# Designing a minibinder for an ASCH domain-containing protein

The target is an ASCH domain-containing protein from Pseudomonadota.

Target sequence: MLKYHGINHKGHTMKYQALSILKPAVDLILDGKKNIEIRSWLPPEIPMKNVVIVQNQKYLSSDEDIDDGIALAIVDFTEFKIWTKNDYNDSDPSIRLGRTWKEGYFTWKIENIRRLTKPIRCKAMKGIYQLDLNDIELV

Starting minibinder, 64 residues: QPYDNGDPEYAARIAEVVAKLKEKYPGLSAEDLSKLAVAVFMKLQRDFIAGDPAFEKLYNLIMQ

Predicted structure:
């Protein structure tokens, strides 16, 4: 088997679950300033471990939408809770990114952030999708 | 608009379900309400994606 760092010495492609996140939010996550994702939907299975975060630039509205993406990190999503008005009011305004509180959303707690040593270009898709990556090295 | 990538029709119905669960169970702690909501939504979402008529049955039961 390949090492934890994902280096494929035999040329094997590794399969990952992936989630696309728009550019400014990803920086906040990687800097440790934002430790949740806020979505009105839940992953098909919870918790989700070893999820590749793909940064993209365009809002993806349909299942057929594809954007240019960059794989930047692998994270775990460990806790899923209702996003409460108190959560919103207690949050730092600088990480809200124009979001206001609405009923019907969940927080996905982000843990165990593992940055890739080299960003990898890939396709960004809507929802949770499968991504085939080679030559992963983690910091 | 917040970045969500959810199905807008599904998202609108989920907001109503969350509001309704809070009305039905005002004595639940925030933690217990959250656990209930997550369990309910996992079921609703699976049925919605599958096109299973169980979605409408559970949704209507909650919204009574």
């Amino acid at each position: 088997m390949l090492k934890y760092h994902g280096i494929n010495h035999k040329g094997h492609t590794m399969k990952y679950q992936a989630l696309s996140i728009l550019k400014p939010a990803v920086d906040l996550i990687l800097d440790g300033k934002k430790n949740i994702e806020i979505r009105s939907w839940l992953p098909p299975e919870i918790p989700m471990k070893n999820v590749v975060i793909v940064q993209n630039q365009k809002y993806l509205s349909s299942d057929e939408d594809i954007d240019d993406g960059i794989a930047l990190a692998i994270v775990d999503f460990t806790e899923f809770k209702i996003w409460t008005k108190n959560d919103y009011n207690d949050s730092d305004p600088s990480i809200r990114l124009g979001r206001t509180w609405k009923e019907g959303y969940f927080t996905w707690k982000i843990e165990n952030i593992r940055r890739l040593t080299k960003p990898i270009r890939c396709k960004a898709m809507k929802g949770i999708y499968q991504l085939d990556l080679n030559d992963i090295e983690l910091v | 608009q917040p970045y969500d990538n959810g199905d807008p029709e599904y998202a609108a119905r989920i907001a109503e379900v969350v509001a309704k669960l809070k009305e039905k169970y005002p004595g639940l702690s925030a933690e217990d309400l959250s656990k209930l909501a997550v369990a309910v939504f996992m079921k609703l979402q699976r049925d919605f994606i599958a096109g299973d008529p169980a979605f409408e049955k559970l949704y209507n039961l909650i919204m009574q």

All structures and binding changes described here are computational predictions, not measurements.

## The binder's N-terminal tip and its two helices

If the P2E/S34A design were built, would it outbind the starting sequence, the first template? Probably not; it is predicted to fall short. In the binder's N-terminal loop, Pro2 only grazes the target, whereas Glu2 forms salt bridges with target Lys34 and Arg99 but sits near the negative Glu37. In helix 2, Ala34 lacks the hydroxyl through which Ser34 hydrogen-bonds to the backbone of target Ile82. Charge repulsion or weaker helix contacts could be responsible.

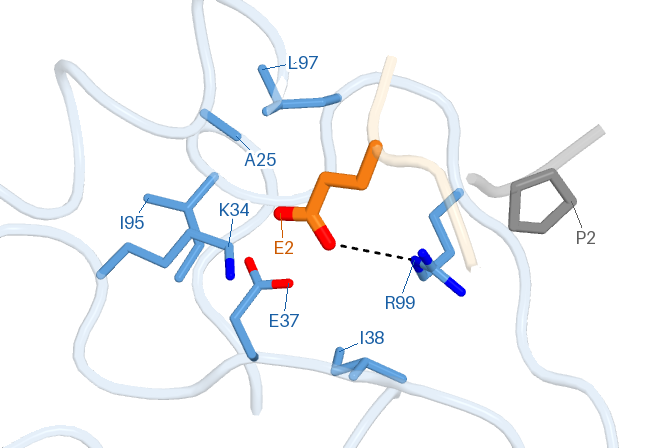
P2E near target Lys34, Glu37 and Arg99, with the old binder laid onto the new pose, the old side chain gray, the new one orange and target residues blue. Only one of the repeated predictions is pictured each time, with dashes for its possible hydrogen bonds; the text follows the consensus of the predictions, so the two can differ.

Does A15M/A19K tend to improve binding or spoil it? It seems to do neither in the prediction, so the template stays. Both alanines, in the binder's helix 1, scarcely reach the target. Met15 lies against the target loop from Lys102 to Tyr105, and Lys19 meets target Glu103 without forming a salt bridge. The added contact brings no evident benefit.

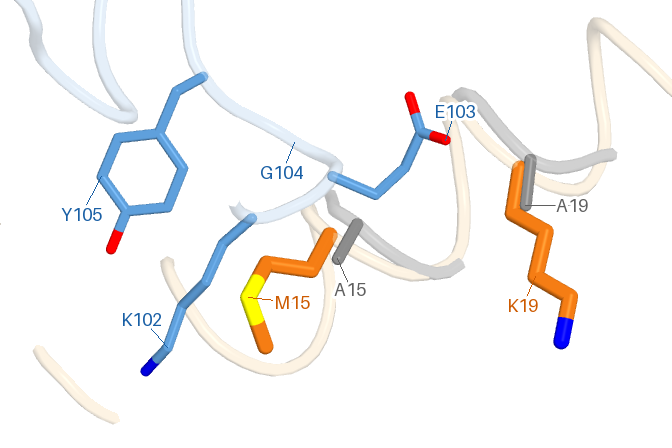
A15M/A19K beside target Lys102, Glu103, Gly104 and Tyr105.

Does Q1D/P2E favour binding or disfavour it? It favours predicted binding, and this design becomes the template. Binder Gln1 and Pro2 only brush the target. Asp1 finds no stable partner, but Glu2 forms salt bridges with target Arg99 and Lys102, this time without a close approach to Glu37. An acidic tip plausibly suits this positively charged patch, though the share of each mutation is unknown.

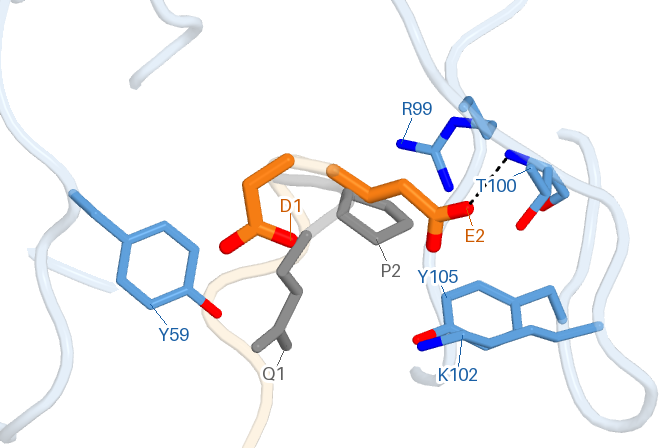
Q1D/P2E with target Tyr59, Arg99, Lys102 and Tyr105.

How does A19H/Q45F affect the bound state? The modelled complex is strongly destabilised. Binder Gln45, in helix 2, hydrogen-bonds to the backbone of target Leu42. Phe45 rests against target Trp41 instead and has no polar group to make that bond. Binder His19 has no lasting contact where alanine had hardly any, so the lost hydrogen bond is the likelier cause.

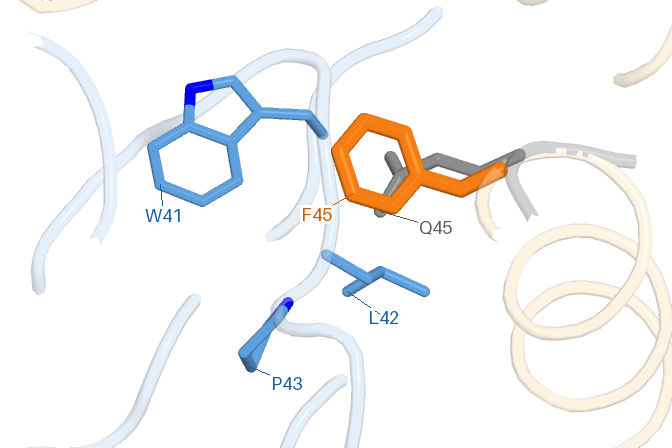
Q45F next to target Trp41, Leu42 and Pro43.

Would an E2P/L33F design beat the template at binding the target? Most likely yes, by the prediction, and it becomes the new template. The restored binder Pro2 gives up the glutamate's salt bridges and settles against target Leu22 and Tyr59. Binder Asp1 now takes over the bridge to target Arg99 and hydrogen-bonds to Tyr105. Phe33, in helix 2, makes no steady contact where leucine made very little. The rigid proline may help position Asp1, although an indirect effect of Phe33 remains possible.

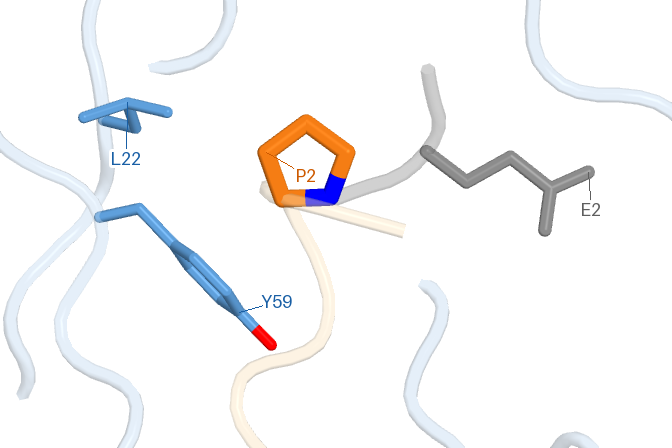
E2P beside target Leu22 and Tyr59, with the old binder laid onto the new pose.

## The middle of the binder's loop, and helix 2

Is D4F/F41M likely to improve binding or spoil it? It is predicted to spoil it badly. Binder Asp4 sits at the centre of a hydrogen-bond network, reaching target Ser40 and Tyr105 with its side chain and Arg39 and Trp41 with its backbone. Phe4 keeps none of these bonds and only skims the surface. In helix 2, Met41 retains the contact with target Phe106 and adds Leu42, which points to position 4 as the main problem.

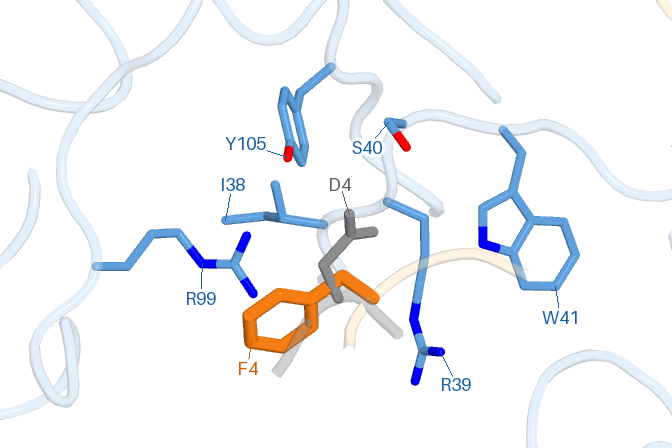
D4F among target Arg39, Ser40, Trp41 and Tyr105.

Is binding favoured or disfavoured by Y3V/N5Y? It is disfavoured in the model. Binder Tyr3 nestles among target Leu22, Pro24, Ala25, Leu97 and Arg99, while the shorter Val3 touches only Tyr59. Binder Tyr5 trades the asparagine's hydrogen bond to target Arg39 for contact with Trp41, and binder Asp1 loses its partners. Valine is probably too small to hold the loop in place.

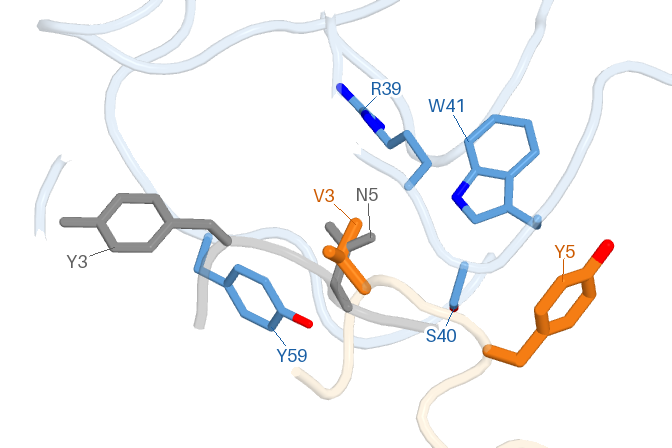
Y3V/N5Y with target Arg39, Trp41 and Tyr59, the old binder superimposed on the new pose.

What does Y3D/S34D do to the bound state? It is predicted to destabilise it. Binder Asp3 gains a salt bridge to target Arg39 and a hydrogen bond to the Leu22 backbone, but it abandons most of the tyrosine's packing and lies close to target Glu37. Binder Asp34 preserves the serine's bond to target Ile82. New polar bonds seem a poor exchange for a ring in this largely nonpolar site.

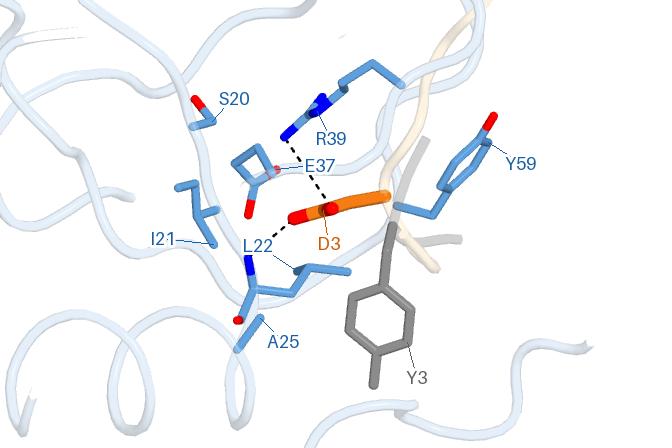
Y3D near target Leu22, Ala25, Glu37 and Arg39.

Assuming D4F/F41Y were built, would it bind better than the template? Probably not; it is expected to fall far short. Binder Tyr41 keeps the contact with target Phe106, adds Trp41 and Leu42, and hydrogen-bonds to the Leu42 backbone. However, Phe4 again forfeits the aspartate's network, and the binder shifts on the target. Large losses with either methionine or tyrosine at position 41 suggest that the shared D4F mutation is to blame.

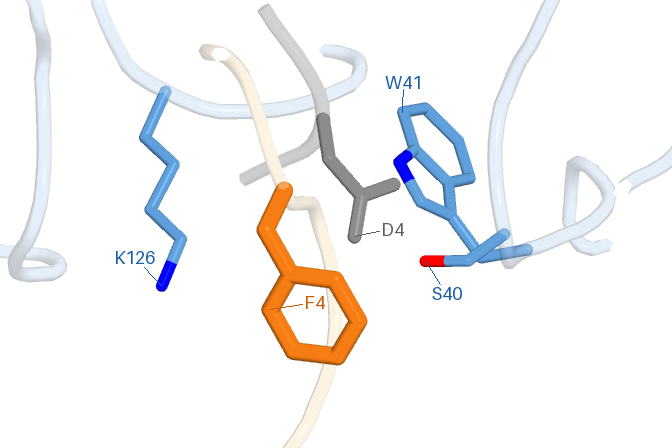
D4F with target Ser40, Trp41 and Lys126, the old binder overlaid on the new pose.

Would G6E/A37P tend to help binding or harm it? It is predicted to harm it severely. In the template, binder Gly6 lies at the fringe of target Ser40 and Trp41, and binder Ala37 touches target Ile82. The mutant cannot be placed reliably on the target, so its contacts offer no explanation. In general, replacing glycine restricts a loop's shapes and proline disrupts a helix, and either could matter here.

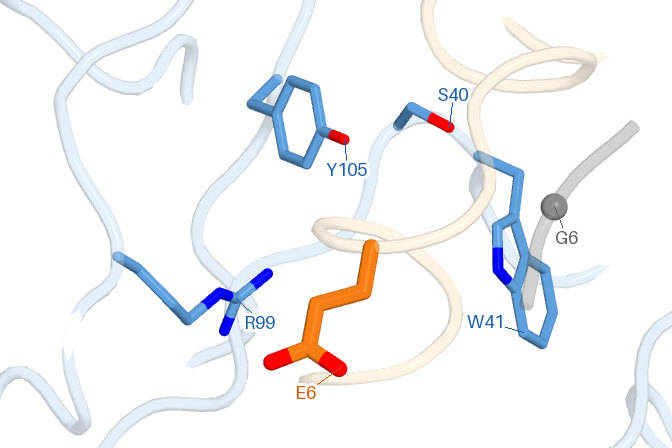
G6E laid onto the earlier design's pose, near target Ser40, Trp41, Arg99 and Tyr105.

Does Y3F/N5Y work for binding or against it? Against it, according to the prediction. Binder Tyr5 loses the asparagine's hydrogen bond to target Arg39 but spreads over a broad patch including Ser20, Leu22, Tyr59 and Leu60, and bonds to Asn56 and Lys126. Meanwhile, of the tyrosine's packing partners, binder Phe3 keeps only target Leu97. The bulky residue at position 5 may gain its contacts at the expense of position 3.

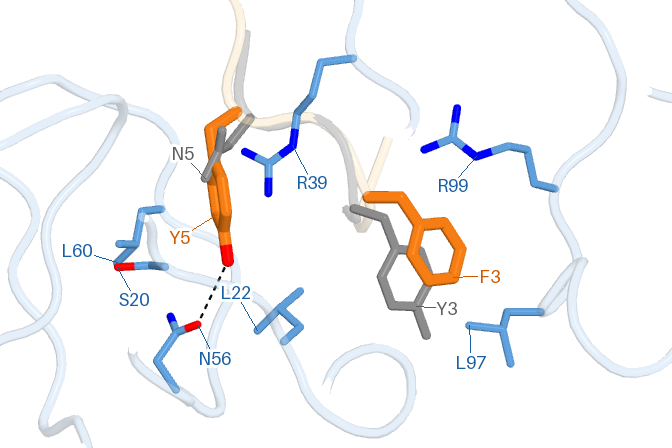
Y3F/N5Y among target Leu22, Arg39, Asn56, Leu60, Leu97 and Arg99.

## The start of the binder's loop and its helical face

How is the bound state changed by D1S/A11I? It is computed to be less stable. Binder Ser1 lacks the aspartate's charge and loses both the salt bridge to target Arg99 and the hydrogen bond to Tyr105. Ile11, in helix 1, reaches target Ser40 more fully than alanine does, while binder Asp4 loses bonds to target Arg39 and the Ser40 backbone. Either mutation could be unsettling the loop.

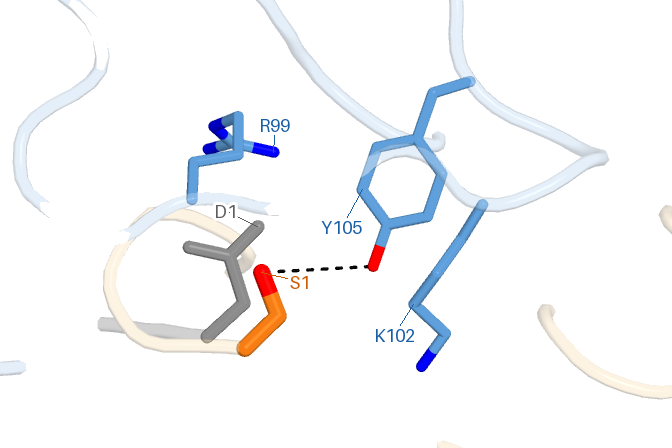
D1S beside target Arg99, Lys102 and Tyr105.

Would a design carrying Y3F/M42I outbind the template? Probably not; its predicted binding is weaker. Binder Phe3 fills the same site as tyrosine, though its backbone no longer bonds to target Arg39. In helix 2, Ile42 meets target Leu42 and Ile46 just as methionine does. The missing bond or the stiffer, branched isoleucine may contribute, but such similar contacts leave the cause uncertain.

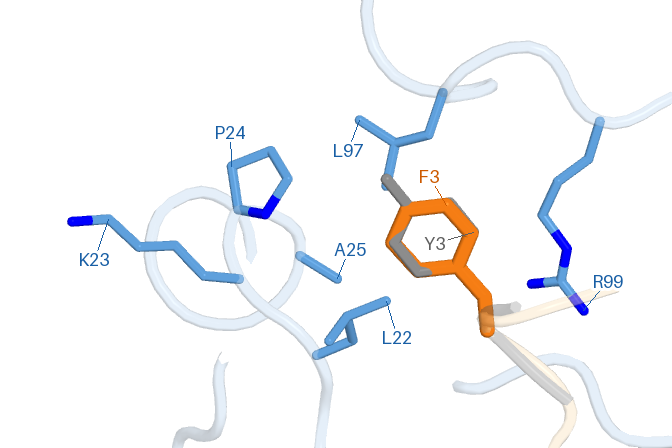
Y3F against target Leu22, Pro24, Ala25, Leu97 and Arg99.

Should V18H/F41A be expected to improve binding or spoil it? It is expected to improve it, and both mutations pass into the template. In helix 1, Val18 touches target Ile82 and Glu103, and the larger His18 ring extends that contact to Gly104 and Phe106. Binder Ala41 still reaches target Phe106 despite its small size, and binder Phe33 now meets target Ile82. Adding bulk on one helix and removing it from the other may give a closer fit, but neither mutation is tested alone.

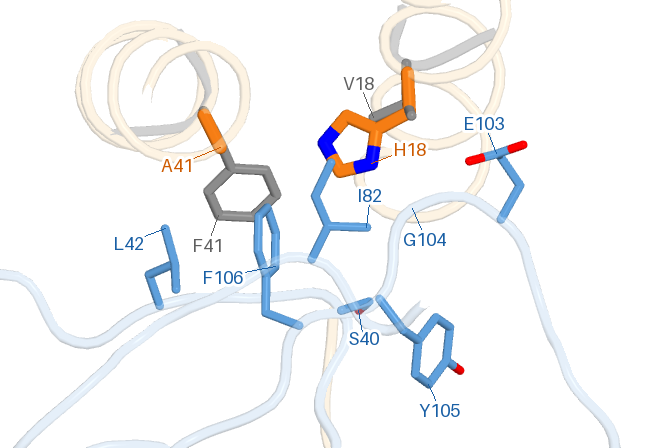
V18H/F41A with target Ile82, Glu103, Gly104 and Phe106.

Is D1F/P2E favourable or unfavourable for binding? The prediction is unfavourable. Binder Glu2 again forms salt bridges with target Arg99 and Lys102, at the cost of the proline's contacts with Leu22 and Tyr59. Binder Phe1 loses the aspartate's bonds and hardly engages the target, while Tyr3 slips away from target Pro24 and Ala25. Pairing with Arg99 appears insufficient when the rest of the loop is less well seated.

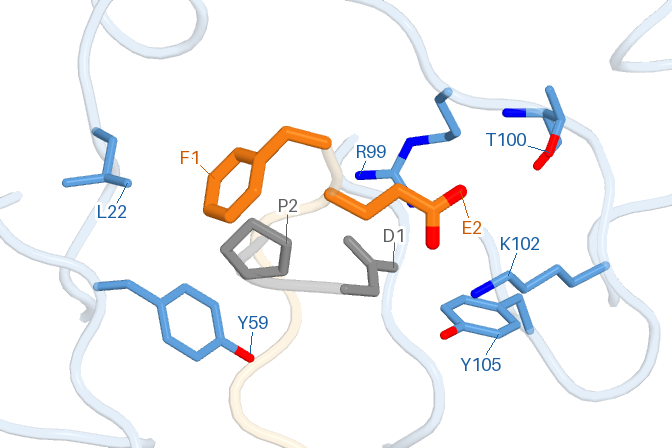
D1F/P2E near target Leu22, Tyr59, Arg99 and Lys102, with the old binder laid onto the new pose.

## The binder's loop and helix positions 19 and 34

What is the impact of Y3V/G6V on the bound state? The predicted complex is greatly destabilised. Binder Val3 once more leaves the tyrosine's site and touches only target Tyr59. Binder Val6 leans on target Trp41, which glycine only grazes, while binder Asp1 ends up near target Lys34 and the like-charged Glu37. The vacated site probably combines with a distorted loop to produce the loss.

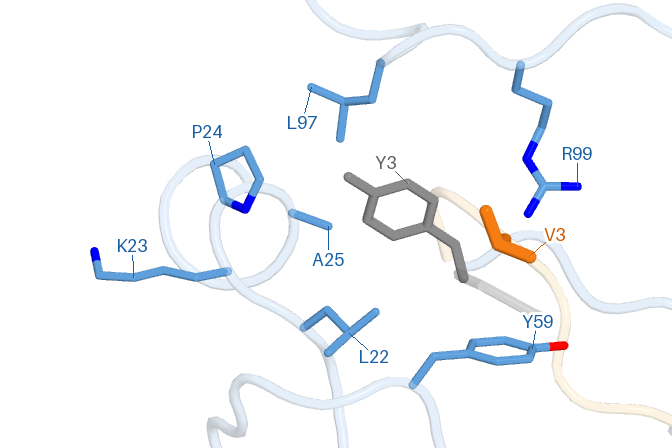
Y3V with target Leu22, Pro24, Ala25, Tyr59 and Leu97.

If Y3F/S34T were made, would it surpass the template? Probably not; they are predicted to be about even, and the template is kept. Binder Phe3 preserves the ring's packing but loses the backbone bond to target Arg39. Binder Thr34 exchanges the serine's hydrogen bond to target Ile82 for contact with Lys81. Neither bond, nor the tyrosine hydroxyl, looks indispensable here while the ring stays in place.

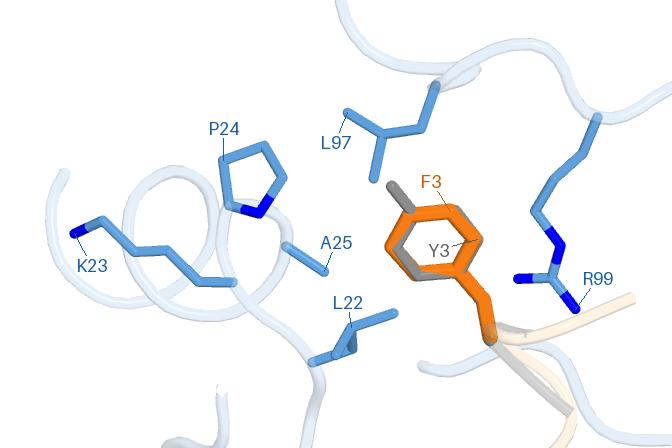
Y3F surrounded by target Leu22, Pro24, Ala25, Leu97 and Arg99.

Does N5Q/A19N tend to strengthen binding or weaken it? Apparently neither, in the model, so these mutations are not carried forward. Binder Asn5 hydrogen-bonds to the backbone of target Leu60, whereas the longer Gln5 bonds to Arg39 and the backbones of Ser20 and Gly127. Binder Asn19 makes fuller contact with target Glu103 than alanine does. The new hydrogen bonds may do little more than replace bonds to water.

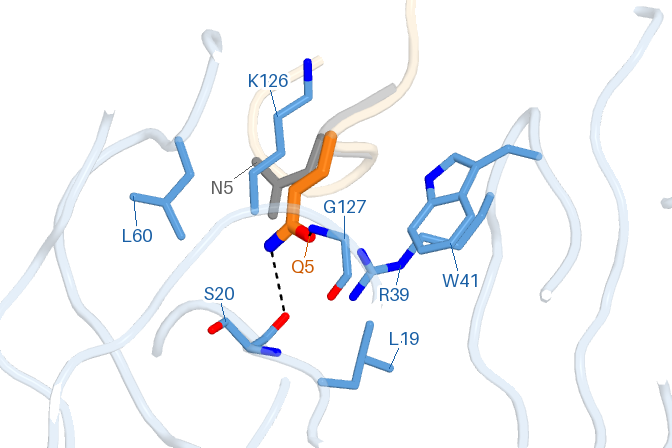
N5Q near target Ser20, Arg39, Leu60 and Gly127.

Does D4Q/S34W favour or disfavour binding? It strongly disfavours modelled binding. Although polar, binder Gln4 is longer than aspartate and uncharged, and it reproduces none of the network around target Ser40. Binder Tyr3 also loses much of its packing. Binder Trp34 swaps the bond to target Ile82 for contact with Lys81, as Thr34 does without evident cost. That makes D4Q the likelier cause, though the tryptophan's bulk may add to it.

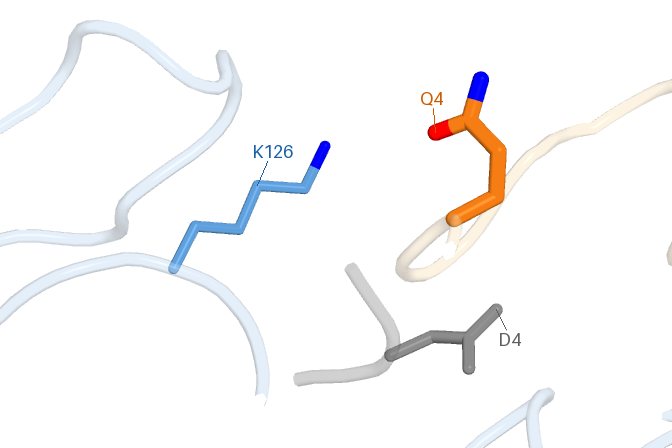
D4Q and target Lys126, with the old binder superimposed on the new pose.

## The whole interface

The best design carries Q1D/V18H/L33F/F41A and is predicted to bind far better than the start, with a confidently modelled interface.

Its sequence: DPYDNGDPEYAARIAEVHAKLKEKYPGLSAEDFSKLAVAVAMKLQRDFIAGDPAFEKLYNLIMQ

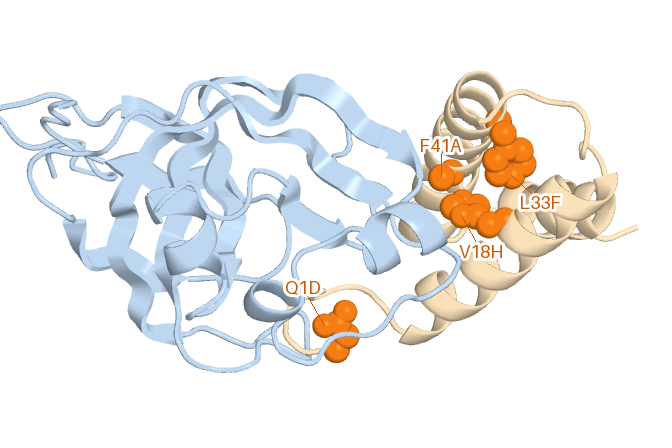
The whole final complex, with the target pale blue, the binder pale orange and the side chains of Q1D/V18H/L33F/F41A as orange spheres.

What does this target want from a binder? Since the mutations come in pairs, individual preferences are inferences, but the predictions chiefly favour a well-seated N-terminal loop. Binder position 4 calls for aspartate to bond with target Ser40, Trp41 and Tyr105. Position 3 calls for an aromatic ring among target Leu22, Pro24, Ala25 and Leu97, with tyrosine the safer choice. At the tip, the preferred pairing is Asp1, facing target Arg99, with Pro2.

On the helices, the predictions favour His18 together with a small Ala41 around target Phe106, and Phe33 beside target Ile82. They also support keeping binder Met42 against target Leu42 and Ile46, and Gln45 bonded to the target backbone. Binder Lys22 pairs with target Glu103 but is never varied. Larger side chains at binder positions 15 and 19 show no predicted gain.

The predictions argue against replacing binder Asp4, putting a small or acidic residue at position 3, or removing the charge at position 1. They also counsel caution with tyrosine at position 5, any side chain at position 6 and proline in helix 2, and they do not reward extra contacts that come at the expense of Tyr3 and Asp4.